Biochemist: The target is a cobalamin biosynthesis protein from an unclassified member of the Spirulinaceae, possibly just one domain: MPSLSAVLWVGIGSQRGVAMSTLAASVQQCLQQHHLPIAVIAGLATLTSKANEPALLALSQAYGWPLLSFTAAELREIATPNPSVTVAGYTGTPSVAEAAALRAARRADPSSQLLIPKQIYRQPRSPYAVTLAIASTQRHAAGAEPSQA

The starting minibinder is: NEEEEVKELIRKIKEALKQVKGRSPRLEKILRRALKRVKKNPGDPEMVKIIRKKIEDLAEYVRKEEEQ

A model of the two together, with the target as the first chain:
């Protein structure tokens, strides 16, 4: 039996002026690529300074997804995946989308983990990149063994 | 017609609730919120379309997981 106990929180960001349809398409693309059902999304999470973006509010209303926001200070309290460091000196920065998703999910379930690290989506006819990350609450794997050791 | 589509969607949400009751309190909360939205605004075709898609995707996801 698949686990039906886990729900997903989507950390999301984009530039000002993005269309709601661009955000929705990017969320749908992310779910499709990772074989995740839209029905298990519990809500959206973002940075407080971006929470008044009309497209995010419209997405929240259209899909019935609560929109949670967190300050930069609150997001810095969350452990994020270590940035990768390459031979060429590239340094990944901590992702706001990842921290927001984790903090939102951990409000309900402190054991929540990042499921999908930062993804960047671009839609046809839109100049706006959409940044997404997904955190999952605790898993319950019916028909599969829990972690052993 | 539109009324019949909404009644069928409500039935599908209630069936999904039966499948998750006692197994997923968090998914149950999401489904109960969807049911409440449909009942409150049954004449909103865009919301009905979105919720129908959500329920159809959940059913497909469950079928695929059970086949593995």
């Amino acid at each position: 039996m698949p686990s039906l106990s886990a729900v997903l929180w989507v950390g999301i960001g984009s530039q000002r002026g993005v269309a709601m349809s661009t955000l929705a398409a990017s969320v749908q693309q992310c779910l499709q690529q990772h074989h995740l059902p839209i029905a298990v999304i519990a809500g959206l999470a973002t940075l407080t300074s971006k929470a008044n973006e009309p497209a995010l509010l419209a997405l929240s209303q259209a899909y019935g997804w609560p929109l949670l926001s967190f300050t930069a200070a609150e997001l810095r309290e969350i452990a994020t995946p270590n940035p990768s460091v390459t031979v060429a000196g590239y340094t990944g920065t901590p992702s706001v989308a990842e921290a927001a998703a984790l903090r939102a999910a951990r409000r309900a379930d402190p054991s929540s983990q990042l499921l999908i690290p930062k993804q960047i989506y671009r839609q046809p006819r839109s100049p706006y990149a959409v940044t997404l990350a997904i955190a999952s609450t605790q898993r319950h794997a019916a028909g599969a063994e829990p972690s052993q050791a | 017609n539109e009324e019949e589509e909404v009644k069928e969607l409500i039935r599908k949400i209630k069936e999904a609730l039966k499948q998750v009751k006692g197994r997923s309190p968090r998914l149950e909360k999401i489904l109960r919120r969807a049911l409440k939205r449909v009942k409150k605004n049954p004449g909103d075709p865009e919301m009905v379309k979105i919720i129908r898609k959500k329920i159809e995707d959940l059913a497909e996801y469950v079928r695929k997981e059970e086949e593995q």

Where do they meet?

Structural biologist: The binder's second and third helices cover a largely nonpolar patch formed by target Leu4, Val7, Pro37 to Ala42, and a helix end and loop from Gln61 to Pro66. All the structures and binding changes here are computed from predicted interfaces, not measured.

Biochemist: Is binding gained or reduced with R23D, S24R and R26V together?

Structural biologist: Greatly reduced, by prediction. Binder Arg23 grazes target Leu4 and Ser5, Ser24 hydrogen-bonds to the Leu4 backbone, and Arg26 pairs with target Asp109. The mutant has no reliable placement. A bulky arginine may not fit Ser24's spot, but the swaps can't be separated.

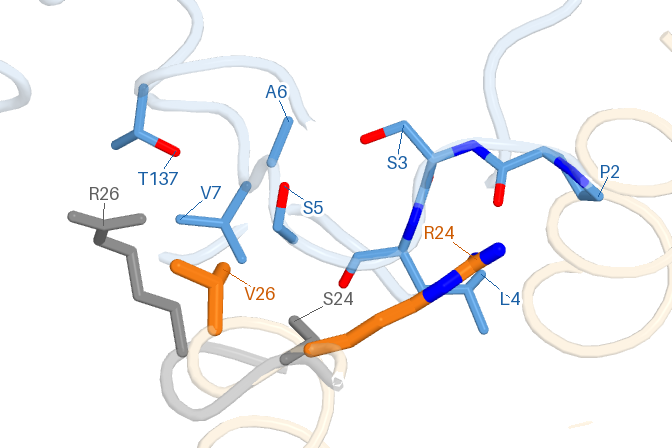
R26V and S24R, overlaid on the earlier pose near target Leu4, Ser5 and Val7, with old side chains gray, new ones orange and target residues blue. In every panel, a dashed line is a polar contact in that particular model; the text follows the consensus of the predictions, so the two can differ.

Biochemist: Does R26G alone make a better binder than the start?

Structural biologist: Yes, it's predicted to be better, and becomes the best design so far. In the second helix, Arg26 gives up its salt bridge and its contact with target Thr137. Glycine only brushes target Val7, but binder Leu27 now reaches that valine. Removing the long side chain may let the nonpolar surfaces settle together.

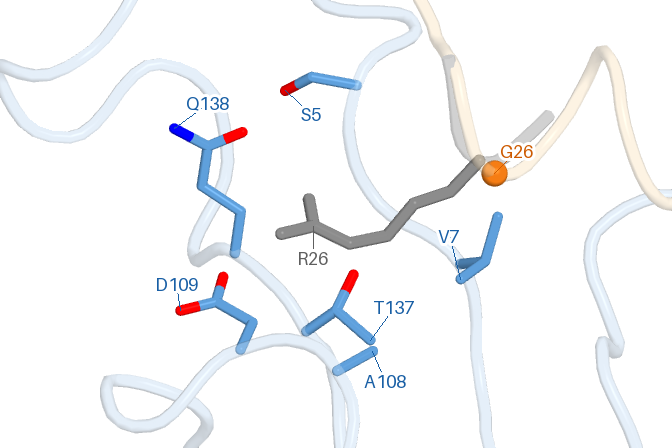
R26G beside target Val7, Asp109 and Thr137.

Biochemist: Is binding lower or higher after I50K with L58V?

Structural biologist: Much lower in the prediction, with no dependable pose. In the third helix, Ile50 rests against target Ala62 and Tyr63, and Leu58 against Ala39. Putting a charge on that greasy surface or shortening the leucine could each be costly.

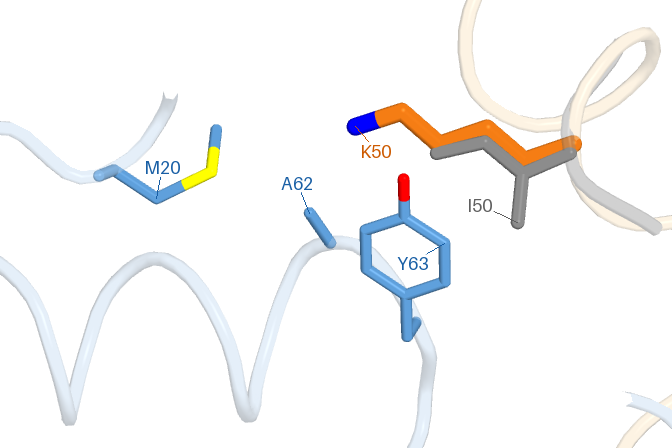
I50K, overlaid on the earlier pose near target Met20, Ala62 and Tyr63.

Biochemist: Quick check on L58M: gain, loss or wash?

Structural biologist: A predicted wash, so it isn't kept. Methionine, similarly sized and nonpolar, covers target Ala39 as leucine does. Binder Leu27 and Tyr61 lose touch with target Leu4, and Ile50 with Tyr63, at no apparent net cost.

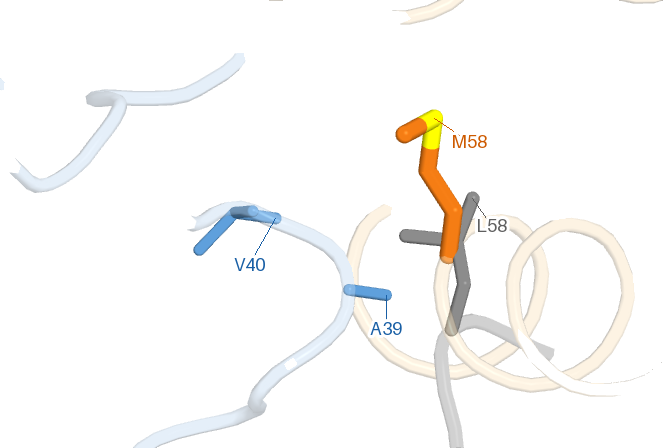
L58M beside target Ala39 and Val40.

Biochemist: After E66R, how well does it bind?

Structural biologist: Probably about as well as before, the model says, so Glu66 stays. Near the end of the third helix, neither side chain holds a steady target contact, which may be why reversing the charge matters little.

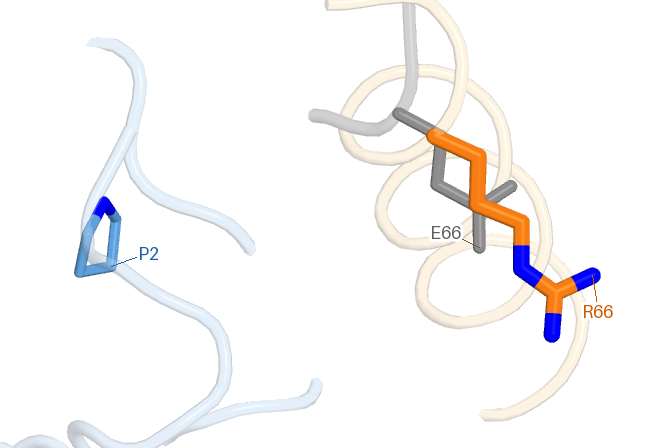
E66R with target Pro2.

Biochemist: Does R23I with I30M compromise recognition of the target?

Structural biologist: Yes, severely, according to the prediction. Binder Arg23 now lies against target Leu4, whereas isoleucine merely skims Ser5 and His140. Met30 keeps Ile30's contacts with target Val7, Val40 and Ala42 and adds Ile41. Losing the Leu4 contact may matter, but the contacts don't readily explain so large a drop.

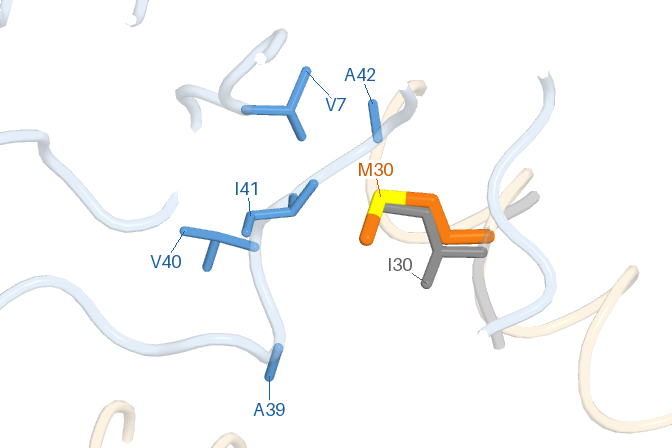
I30M among target Val7, Val40, Ile41 and Ala42.

Biochemist: Do R37S, I50F and K54D together gain or lose binding?

Structural biologist: They lose heavily in the model, which can't place the mutant with confidence. Binder Arg37 hydrogen-bonds to the backbone of target Gln61 and Ala62, and Lys54 to that of Tyr63. Serine may be too short, aspartate repelled by the helix end's carbonyls, or phenylalanine too bulky for Ile50's place.

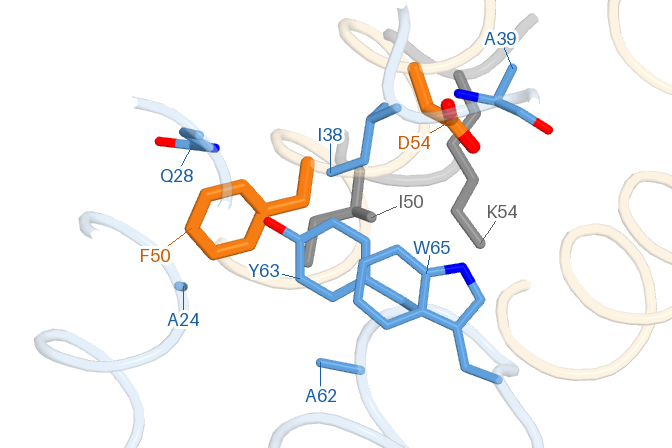
K54D and I50F near target Ile38, Ala39, Ala62 and Tyr63.

Biochemist: Is the I30K mutant a better binder than the best design so far?

Structural biologist: No, it's predicted to be far poorer, with no settled binding mode. Ile30 nestles among target Val7, Val40 and Ala42, where lysine would presumably bury a charge without a partner. This single swap shows how sensitive the position is.

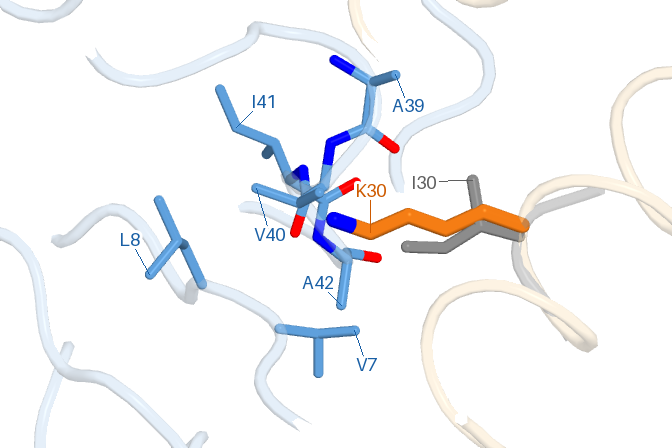
I30K, overlaid on the earlier pose near target Val7, Val40 and Ala42.

Biochemist: And after R37H, is binding lower or higher?

Structural biologist: Higher, as computed, and this becomes the best design so far. Histidine keeps arginine's hydrogen bond to the target Gln61 backbone and its contact with Gly64, drops the bond to Ala62, and leans against Gln61. Binder Leu27 loses target Val7, and Lys54 loses Ala39. A compact ring may suit this helix end better than a long, flexible chain.

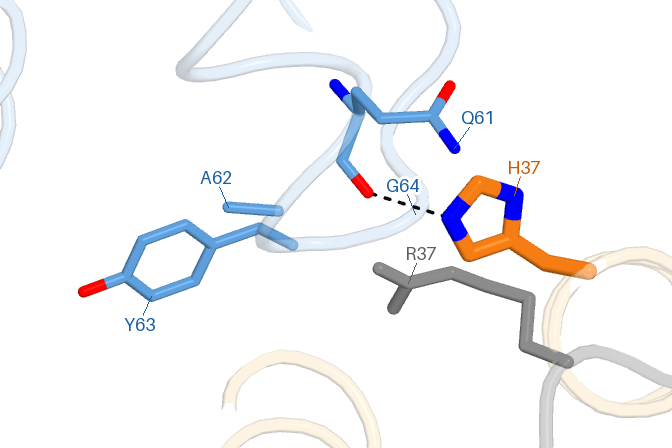
R37H beside target Gln61, Ala62 and Gly64.

Biochemist: K18E, L58M and E65A together: gain, loss or wash?

Structural biologist: A predicted gain, and all three carry forward. Position 18, in the first helix, has no steady target contact either way, and Met58 still covers target Ala39. Ala65 keeps glutamate's contact with target Leu4 and adds Pro2, while binder Asp57 gains Ile38. Removing a charge beside those nonpolar residues is a plausible cause, especially as L58M was neutral earlier, but E65A isn't isolated.

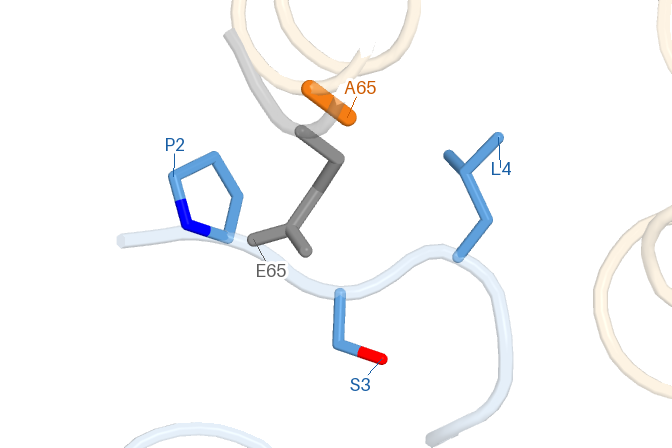
E65A beside target Pro2, Ser3 and Leu4.

Biochemist: How well does it bind after M47K with K64R?

Structural biologist: Less well than before, by prediction. In the third helix, Lys47 touches target Ala62 as methionine does, while Arg64 loses lysine's faint contact with Pro2. Binder His37 also stops leaning on target Gln61, and Ile51 on Tyr63, suggesting a looser fit along that helix.

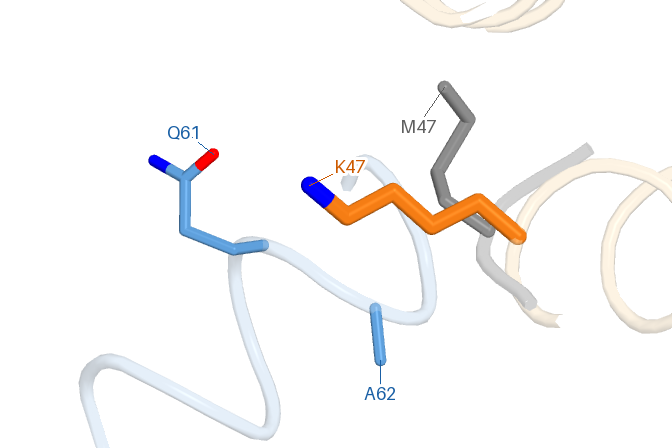
M47K near target Gln61 and Ala62.

Biochemist: Does M47K by itself compromise recognition?

Structural biologist: Yes, the computed loss is large. Lysine still reaches target Ala62, so the contacts don't explain it, or why the double mutant suffers less. My inference is that this spot prefers an uncharged, nonpolar side chain.

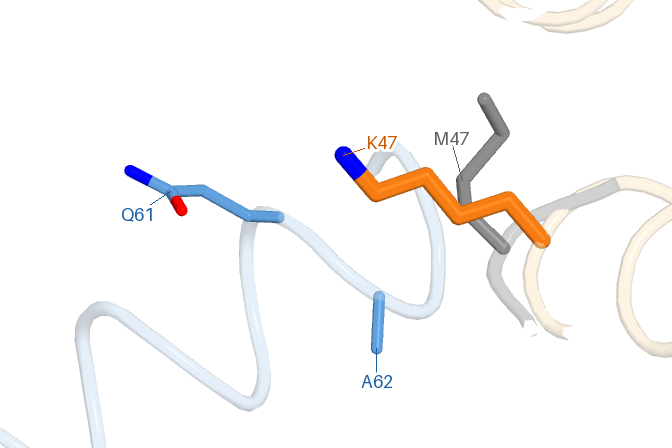
M47K alone, beside target Gln61 and Ala62.

Biochemist: Is binding gained or reduced with D44P?

Structural biologist: Sharply reduced in the model, and the pose becomes uncertain. Asp44, in the loop before the third helix, only grazes target Gln61. Aspartate often stabilizes the start of a helix, so proline may disturb the binder's own shape.

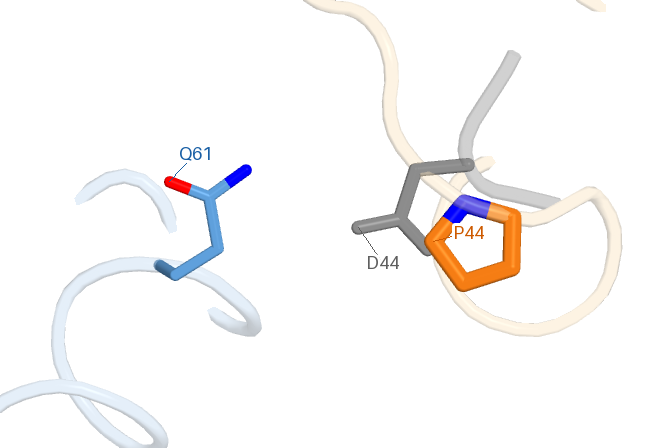
D44P, overlaid on the earlier pose near target Gln61.

Biochemist: Does I30E with R33G make a better binder?

Structural biologist: No, a far poorer one by prediction, without a trustworthy pose. Glutamate puts a charge where Ile30 meets target Val7 and Val40 to Ala42, echoing I30K. Glycine also removes the Arg33 side chain that lies against target Pro66, so either swap may contribute.

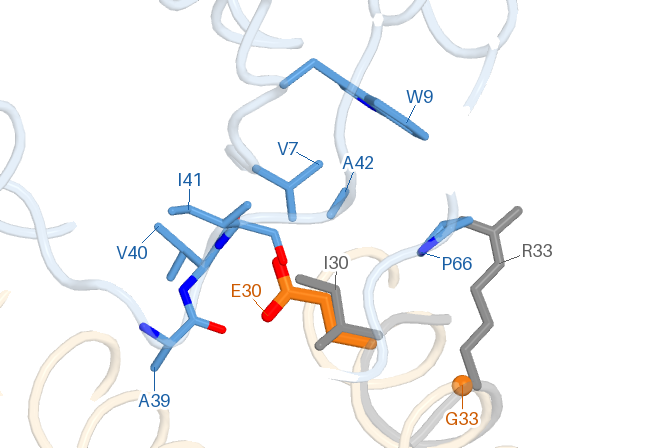
I30E and R33G, overlaid on the earlier pose near target Val7, Val40, Ala42 and Pro66.

Biochemist: Lower or higher after A16V with M47K?

Structural biologist: Predicted binding is much lower, and no convincing placement emerges. Ala16, in the first helix, has no steady target contact, while Met47 meets target Ala62. M47K does serious damage alone, so this says little about valine.

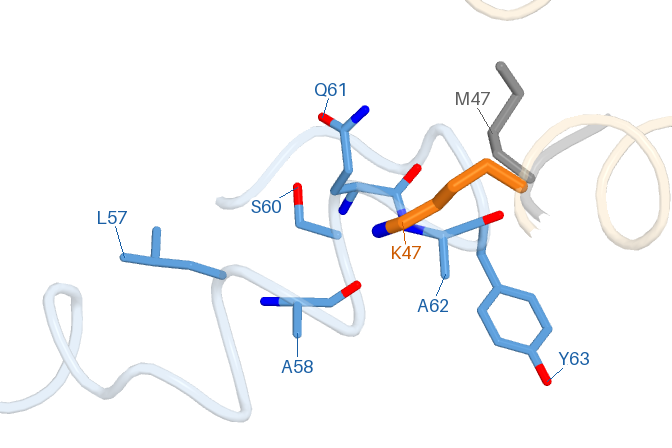
M47K, overlaid on the earlier pose near target Gln61, Ala62 and Tyr63.

Biochemist: What about D44G, A65L and Q68R: gain, loss or wash?

Structural biologist: A large predicted loss. Gly44 loses the light touch on target Gln61, Leu65 keeps Leu4 but loses Pro2, and Arg68 gives up glutamine's contact with Met1. Binder Leu27, Asp57 and Tyr61 also part from target Val40, Ile38 and Leu4, respectively. Leucine might wedge the surfaces apart, or glycine loosen the loop.

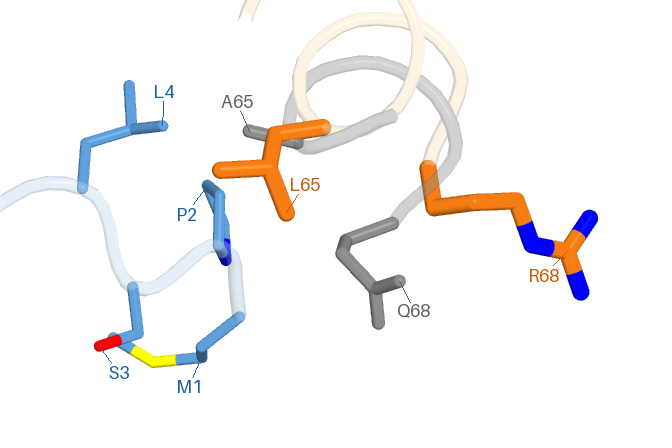
A65L and Q68R beside target Met1, Pro2 and Leu4.

Biochemist: After A34K with K54L, how well does it bind?

Structural biologist: Probably better, the model says, and both are kept. In the second helix, Ala34 has no steady target contact, but Lys34 hydrogen-bonds to the backbone of target Tyr63 and Gly64. Leu54 trades lysine's bond to Tyr63 for nonpolar contact with Ile38 and Tyr63. Binder Ile30 loses target Ile41, and Asp57 loses Ile38. The swaps look complementary, one taking over the hydrogen bonding as the other adds packing, though neither is tested alone.

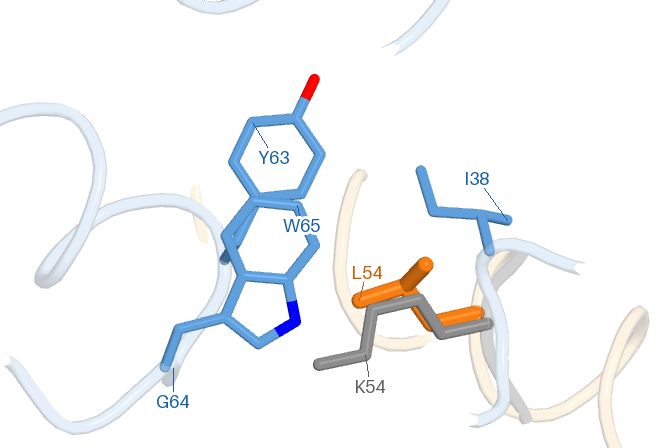
K54L beside target Ile38, Tyr63 and Gly64.

Biochemist: Which design is best overall?

Structural biologist: That one, carrying K18E, R26G, A34K, R37H, K54L, L58M and E65A. It is predicted to bind far better than the start, with a confidently modelled interface. Its sequence is: NEEEEVKELIRKIKEALEQVKGRSPGLEKILRRKLKHVKKNPGDPEMVKIIRKLIEDMAEYVRKAEEQ

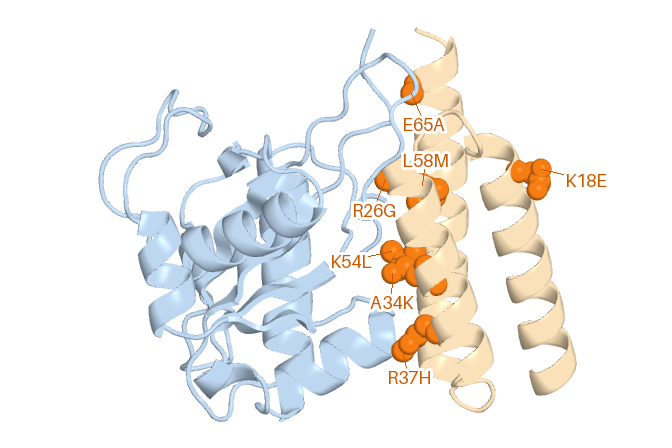
The final complex, with the target pale blue, the binder pale orange and side chains that differ from the start as orange spheres.

Biochemist: So what does this target want from a binder?

Structural biologist: The predictions favor a nonpolar center. Binder Ile30 sits among target Val7, Val40 and Ala42, while Met47, Ile50, Ile51 and Leu54 cover Ala62, Tyr63 and Ile38. Leucine or methionine serves at 58, over Ala39, and Leu27, Tyr61 and Val62 gather around Leu4.

At the rim, they favor hydrogen bonds to the target's backbone: binder Ser24 to Leu4, His37 to Gln61, and Lys34 to Tyr63 and Gly64. Small residues do well at 26 and perhaps 65, and the starting salt bridge is dispensable.

They disfavor lysine at 30 or 47 and proline at 44. Glutamate at 30, charge at 50, aspartate at 54 and bulk at 24 or 65 also look risky, though those appear only alongside other swaps.